The target is the EIIB type-1 domain of the maltose-specific EIICB component of the Escherichia coli phosphotransferase system (PTS). The site is a patch of β-strands and adjoining loops, largely nonpolar but including an arginine, and the binder is an 86-residue helical minibinder.

Target sequence: GYNVPAILEALGGADNIVSLDNCITRLRLSVKDMSLVNVQALKDNRAIGVVQLNQHNLQVVIGPQVQSVKDEMAGLMHTVQA

Starting binder sequence: SRREKRRAIEEAKEILGILFKELGKRLGLSPERIKEGIKILNEMIEEEETDPRVFRRKIGKFLSEEFLKDLLEVYQILMRQVKEAQ

Folding the sequences together gives this model.
Amino acid sequence: GYNVPAILEALGGADNIVSLDNCITRLRLSVKDMSLVNVQALKDNRAIGVVQLNQHNLQVVIGPQVQSVKDEMAGLMHTVQA
Amino acid sequence: SRREKRRAIEEAKEILGILFKELGKRLGLSPERIKEGIKILNEMIEEEETDPRVFRRKIGKFLSEEFLKDLLEVYQILMRQVKEAQ
């Protein structure tokens, strides 16, 4: 599987994420501070690539298993906020 | 610059090639079929082909409609970045 905690950390952690959703192969994210996003760490944790759309919006290309990555990430974000 | 554009083209080929391979594997395509599709995709990237009808015609024979639509979306985002990277 994917190291979802490491992926979340590479995105700047739960506090950096404004919105999280997914397509068939990509995570769709809005972040507070793009400078906290570590693209190499994402690639080291099996991201195929990262596409930055603007200052606050990016997509992380994961592949066909992206739904499970998004679901686990959302779960981790809820646990941290508890 | 020409160097920025070359880097954008190579990045697009890398992302789209890996993604196409993963989608093809999910669909049970042979390694030979996957190589054929990547070759066509790389040629389209080098030519900066932007017509989605051409993309669907050339790539659609390899993928399900759902995967084709998603790959086309990634392709369009990356080709826009190639165009902007003078």
């Amino acid at each position: 599987g994917y190291n979802v905690p490491a992926i979340l950390e590479a995105l700047g952690g739960a506090d950096n994420i404004v919105s999280l959703d997914n397509c068939i192969t990509r995570l769709r994210l809005s972040v507070k501070d793009m400078s906290l996003v570590n693209v190499q760490a994402l690639k080291d944790n099996r991201a195929i690539g990262v596409v930055q759309l603007n200052q606050h919006n990016l997509q992380v290309v994961i592949g066909p298993q992206v739904q499970s990555v998004k679901d686990e990430m959302a779960g981790l974000m809820h646990t941290v906020q508890a | 610059s020409r160097r920025e554009k070359r880097r954008a083209i190579e990045e697009a080929k890398e992302i789209l090639g890996i993604l196409f391979k993963e989608l093809g594997k999910r669909l049970g395509l042979s390694p030979e079929r996957i190589k054929e599709g990547i070759k066509i995709l790389n040629e389209m990237i080098e030519e900066e082909e932007t017509d989605p009808r051409v993309f669907r015609r050339k790539i659609g024979k390899f993928l399900s409609e759902e995967f084709l639509k998603d790959l086309l979306e990634v392709y369009q985002i990356l080709m826009r970045q190639v165009k902007e990277a003078q």

In the starting design, helix 1 of the binder lays Ile15, Ile18 and Leu19 across a surface formed by target Thr25, Ile48, Gly49 and Val61, and continues to target Pro64. Helix 4 runs from target Ile24 past Arg26 to Val51. Both chains have an arginine at position 26. All structures and outcomes here are computed, and none has been tested by experiment. Each mutant is made from, and compared with, the baseline, meaning the best design up to that point.

The first mutant, L78M in helix 4, leaves predicted binding about the same. Binder Leu78 only grazes target Val51, whereas the longer methionine rests against it. Elsewhere, binder Leu23 loses its contact with target Pro64, so the gain and loss may cancel. Leucine is retained.

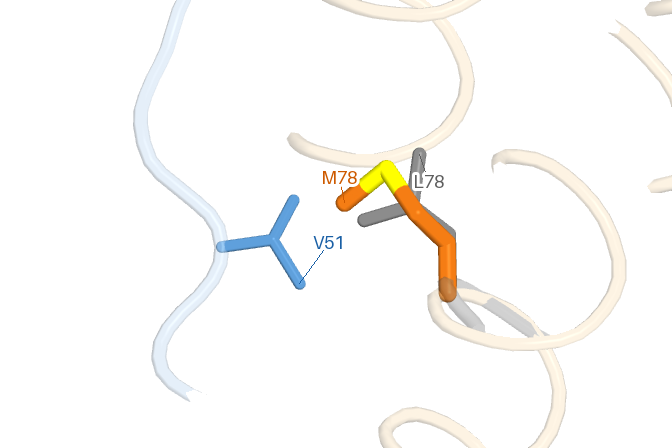
The L78M substitution beside target Val51, with the old side chain in gray, the new one in orange and the target in blue. The close-ups each come from a single predicted structure, whose polar contacts are dashed; some don't hold up in repeat predictions, and the text doesn't count them.

D70H, also in helix 4, is expected to reduce affinity greatly. Binder Asp70 lies against target Ile24 and Thr25, hydrogen-bonds to the threonine and forms a salt bridge with target Arg26. With histidine, the model cannot place the binder reliably. A bulkier, mostly neutral ring probably cannot reproduce the carboxylate's polar interactions, and aspartate stays.

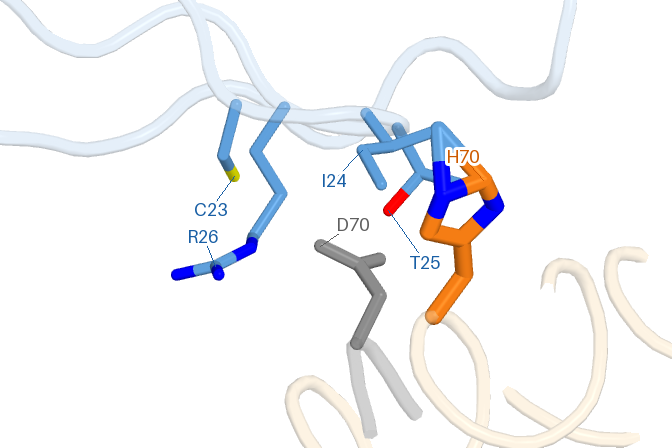
D70H with target Cys23, Ile24, Thr25 and Arg26.

Further along helix 4, Q81K comes out level with the baseline in the prediction. Binder Gln81 brushes target Val51 and Gln52, and lysine brushes only the valine. Binder Glu22 gains a contact with target Pro64 and binder Arg26 a hydrogen bond to that proline's backbone, while binder Glu66 leaves target Ile24. These shifts bring no net benefit, and the substitution is not kept.

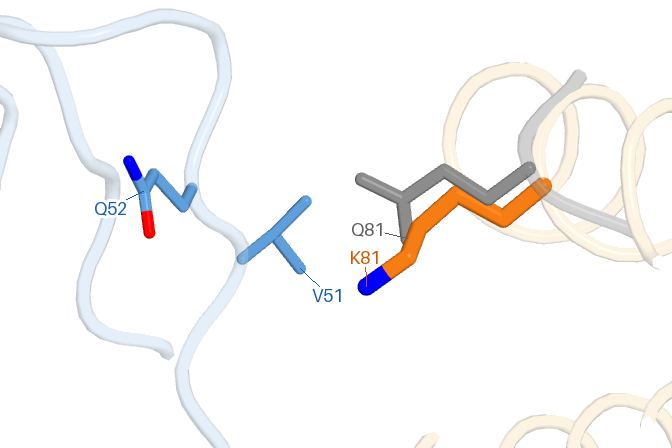
Q81K near target Val51 and Gln52.

With Q81N, the modelled interaction is essentially unchanged. The shorter amide has no consistent partner on the target, although binder Leu78 now meets target Val51. Since glutamine, lysine and asparagine fare alike, position 81 appears to contribute little. Glutamine remains.

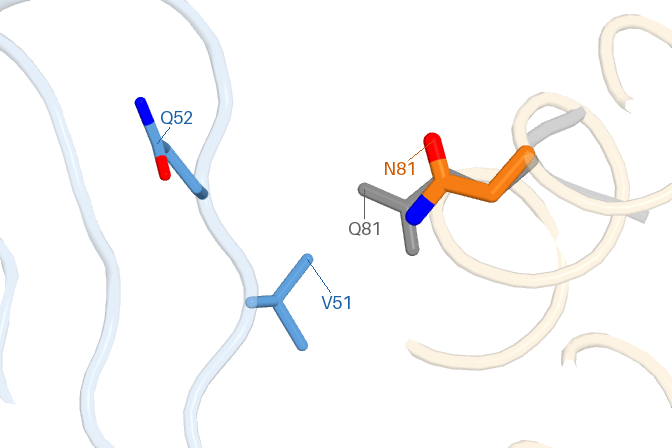
Q81N near target Val51 and Gln52.

In helix 1, E22A is expected to have little effect on affinity and is not adopted. Binder Glu22 makes only glancing contact with target Ile48 and Pro64, and alanine only with the proline. The glutamate seems to offer these nonpolar residues little that could be lost.

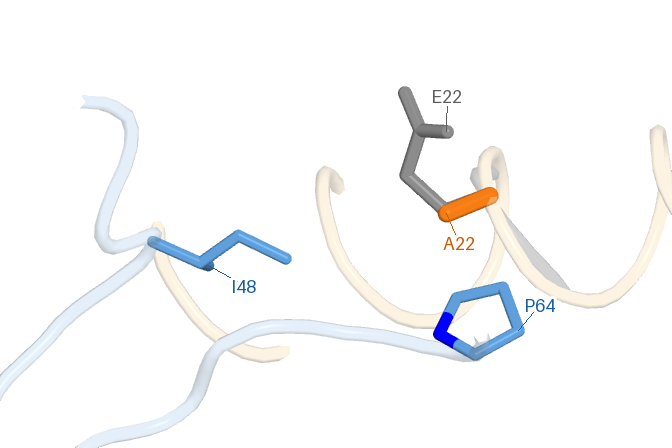
E22A with target Ile48 and Pro64.

At the same position, E22M comes out slightly ahead in the prediction. Where glutamate skimmed the surface, methionine settles against target Ile48, Gly63 and Pro64. A flexible, uncharged side chain plausibly suits this nonpolar junction of strand and loop. This mutant becomes the baseline.

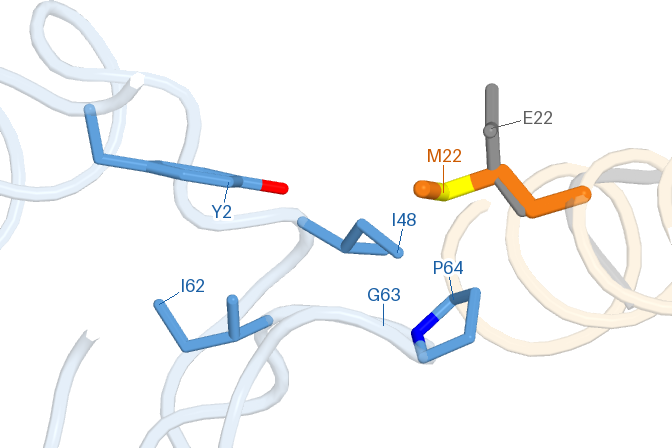
E22M among target Tyr2, Ile48, Ile62, Gly63 and Pro64.

With E66V in helix 4, predicted binding is weaker. Valine touches target Ile24 just as glutamate does, and the differences appear in helix 1, where binder Leu19 loses target Ile48 and Val61 while binder Leu23 gains target Thr25. The β-branched valine, a poorer helix former, may alter how the two helices sit on the target. Glutamate is retained.

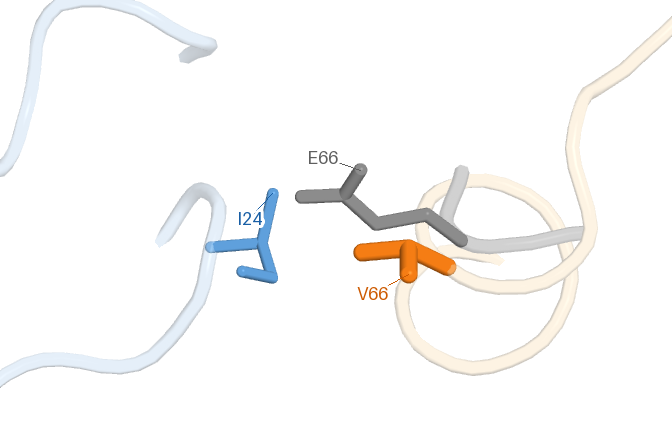
E66V beside target Ile24.

R26F, in helix 1 of the binder, is expected to enhance affinity slightly. Both the old arginine and the new phenylalanine lie against target Pro64, so any advantage probably comes from the nature of the contact: a proline ring is well matched by a nonpolar partner. The baseline is now E22M+R26F.

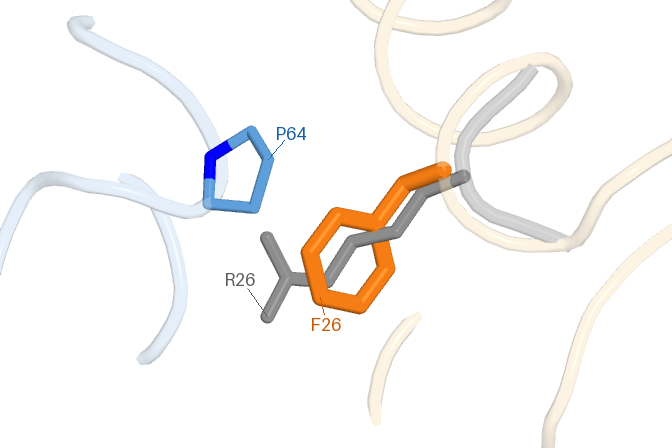
Binder substitution R26F beside target Pro64.

On this background, M22A is about as likely to bind as the baseline, by the model. Alanine gives up methionine's contacts with target Ile48 and Gly63 and scarcely reaches Pro64. Binder Ile15 also loses target Ile48, and binder Ile77 loses target Val51 and Leu53. In exchange, binder Glu11 forms a salt bridge with target Lys43, and binder Phe67 meets target Pro64. Methionine is kept, but its benefit seems small and dependent on context.

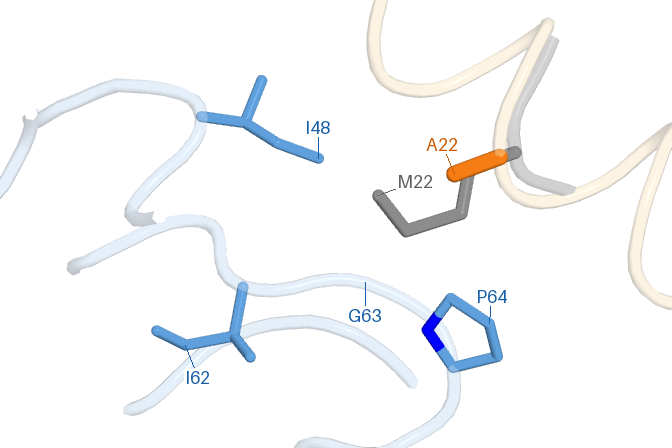
M22A with target Ile48, Ile62, Gly63 and Pro64.

V74D, in helix 4, makes the modelled interaction much weaker. Binder Val74 rests against target Arg26, and the aspartate mutant yields no dependable bound structure. An acid beside an arginine might look attractive, but binder Asp70 and Glu73 already pair with that residue. Another carboxylate would probably repel them and be costly to bury, so the substitution is rejected.

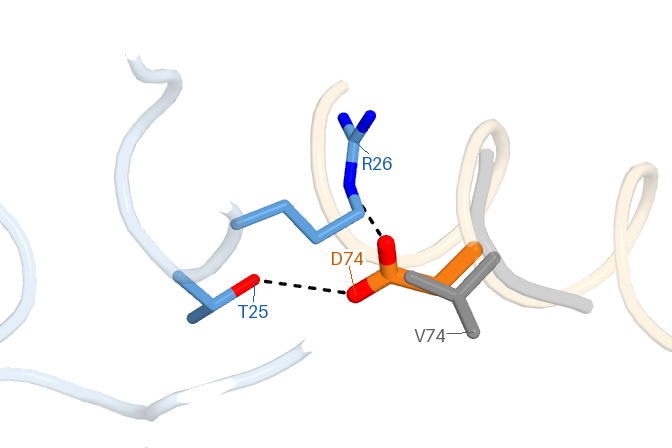
V74D with target Thr25 and Arg26.

One residue earlier, E73Y comes out far behind in the prediction. Binder Glu73 forms a salt bridge with target Arg26, whereas tyrosine lies against that arginine and target Gln59, hydrogen-bonding to the latter. Binder Phe67 gains target Pro64, but binder Ile15 loses target Ile48 and Gly49, and binder Ile77 loses target Leu53. The new contacts apparently cannot make up for the missing charge pair and the disturbed packing. Glutamate stays.

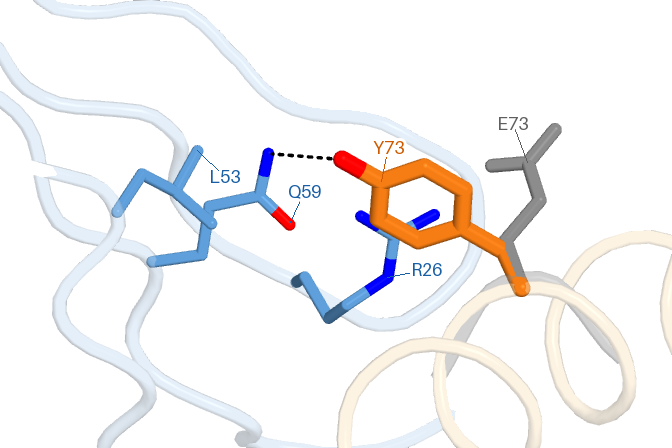
E73Y with target Arg26, Leu53 and Gln59.

E11V, in helix 1, makes no appreciable difference to predicted binding. Binder Glu11, which pairs with target Lys43 in the starting design, hardly reaches it in the current baseline, and valine makes no lasting contact. A hydrogen bond from binder Gln81 to the backbone of target Gln52 also disappears. Both interactions appear dispensable, and the baseline is unchanged.

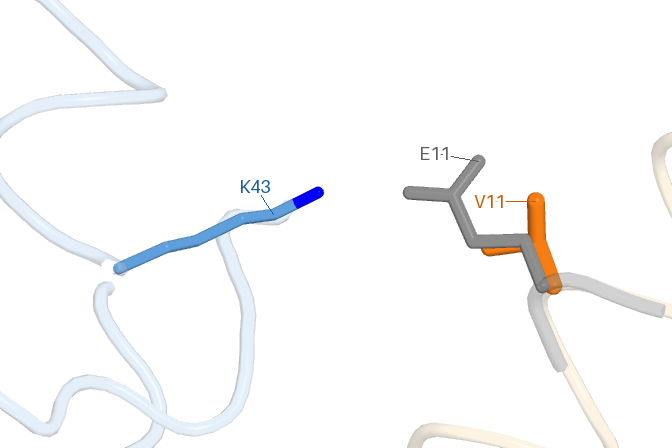
E11V near target Lys43.

With F26L in helix 1, the modelled interaction holds steady. Leucine covers target Pro64 as phenylalanine does, suggesting that nonpolar character matters more here than aromaticity. Binder Ile15 gains target Val61, while binder Met22, Phe67 and Ile77 lose target Pro64, Ile24 and Leu53, respectively. Phenylalanine is carried forward.

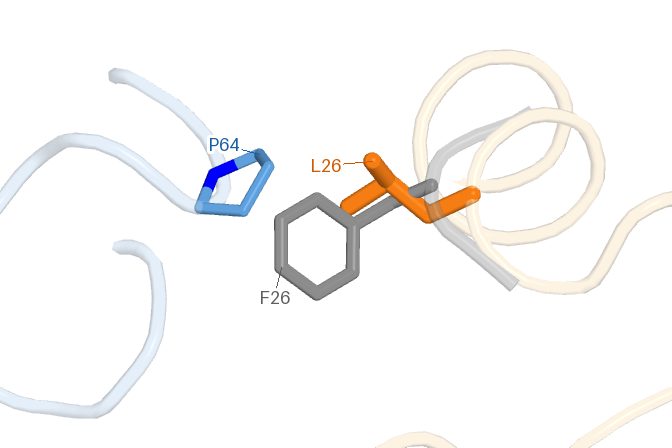
F26L beside target Pro64.

V74L, in helix 4, makes predicted binding much stronger. Leucine keeps valine's contact with target Arg26 and extends to target Val61. Binder Asp70 also gains a backbone hydrogen bond with target Arg26, although binder Ile15 loses target Ile48 and binder Ile77 loses target Val51. Taken with V74D, the result suggests a space over the strands that suits a nonpolar side chain and that valine fills incompletely. The substitution is kept.

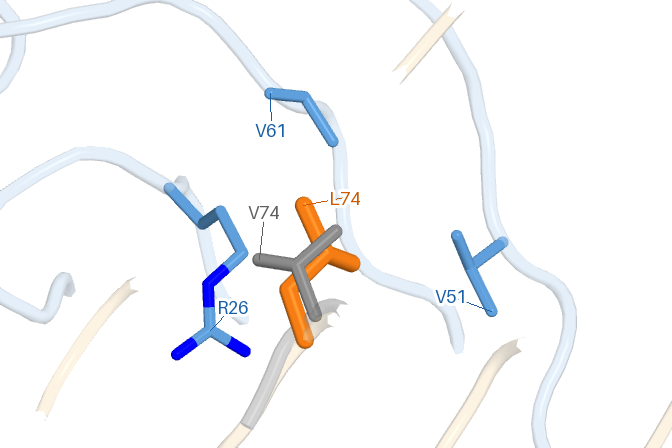
V74L with target Arg26, Val51 and Val61.

The best design overall is E22M+R26F+V74L, which has a confidently modelled interface and comes out far ahead of the starting design in the prediction.

Final binder sequence: SRREKRRAIEEAKEILGILFKMLGKFLGLSPERIKEGIKILNEMIEEEETDPRVFRRKIGKFLSEEFLKDLLELYQILMRQVKEAQ

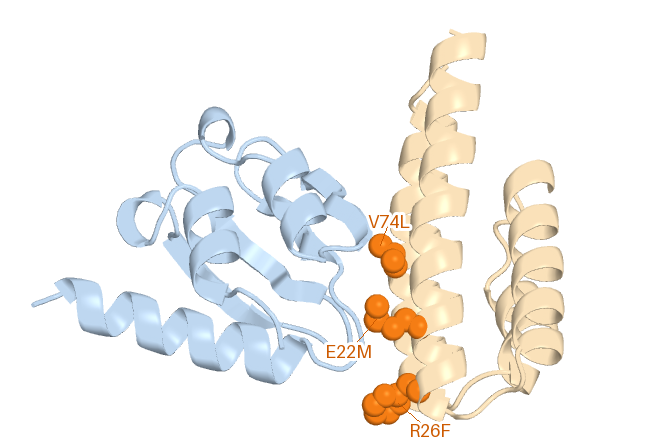
The final complex, with the target in pale blue, the binder in pale orange and the side chains of E22M+R26F+V74L as orange spheres.

The predictions favor a binder that surrounds target Arg26 with both negative charge and nonpolar packing. Helix 4 supplies these through an aspartate at position 70, which also hydrogen-bonds to target Thr25, a glutamate at 73, and a leucine at 74 that reaches target Val61. On helix 1, binder Ile15, Ile18, Leu19 and Leu23 cover the neighboring surface, although no substitution tests them. Nonpolar residues facing target Pro64 add a little: phenylalanine or leucine at binder position 26 and, less consistently, methionine at 22. Binder positions 11, 78 and 81 tolerate the replacements tried. The predictions disfavor trading the acids at binder positions 70 and 73 for ring-bearing side chains, even where new contacts form, as well as placing an acid at 74 or a valine at 66.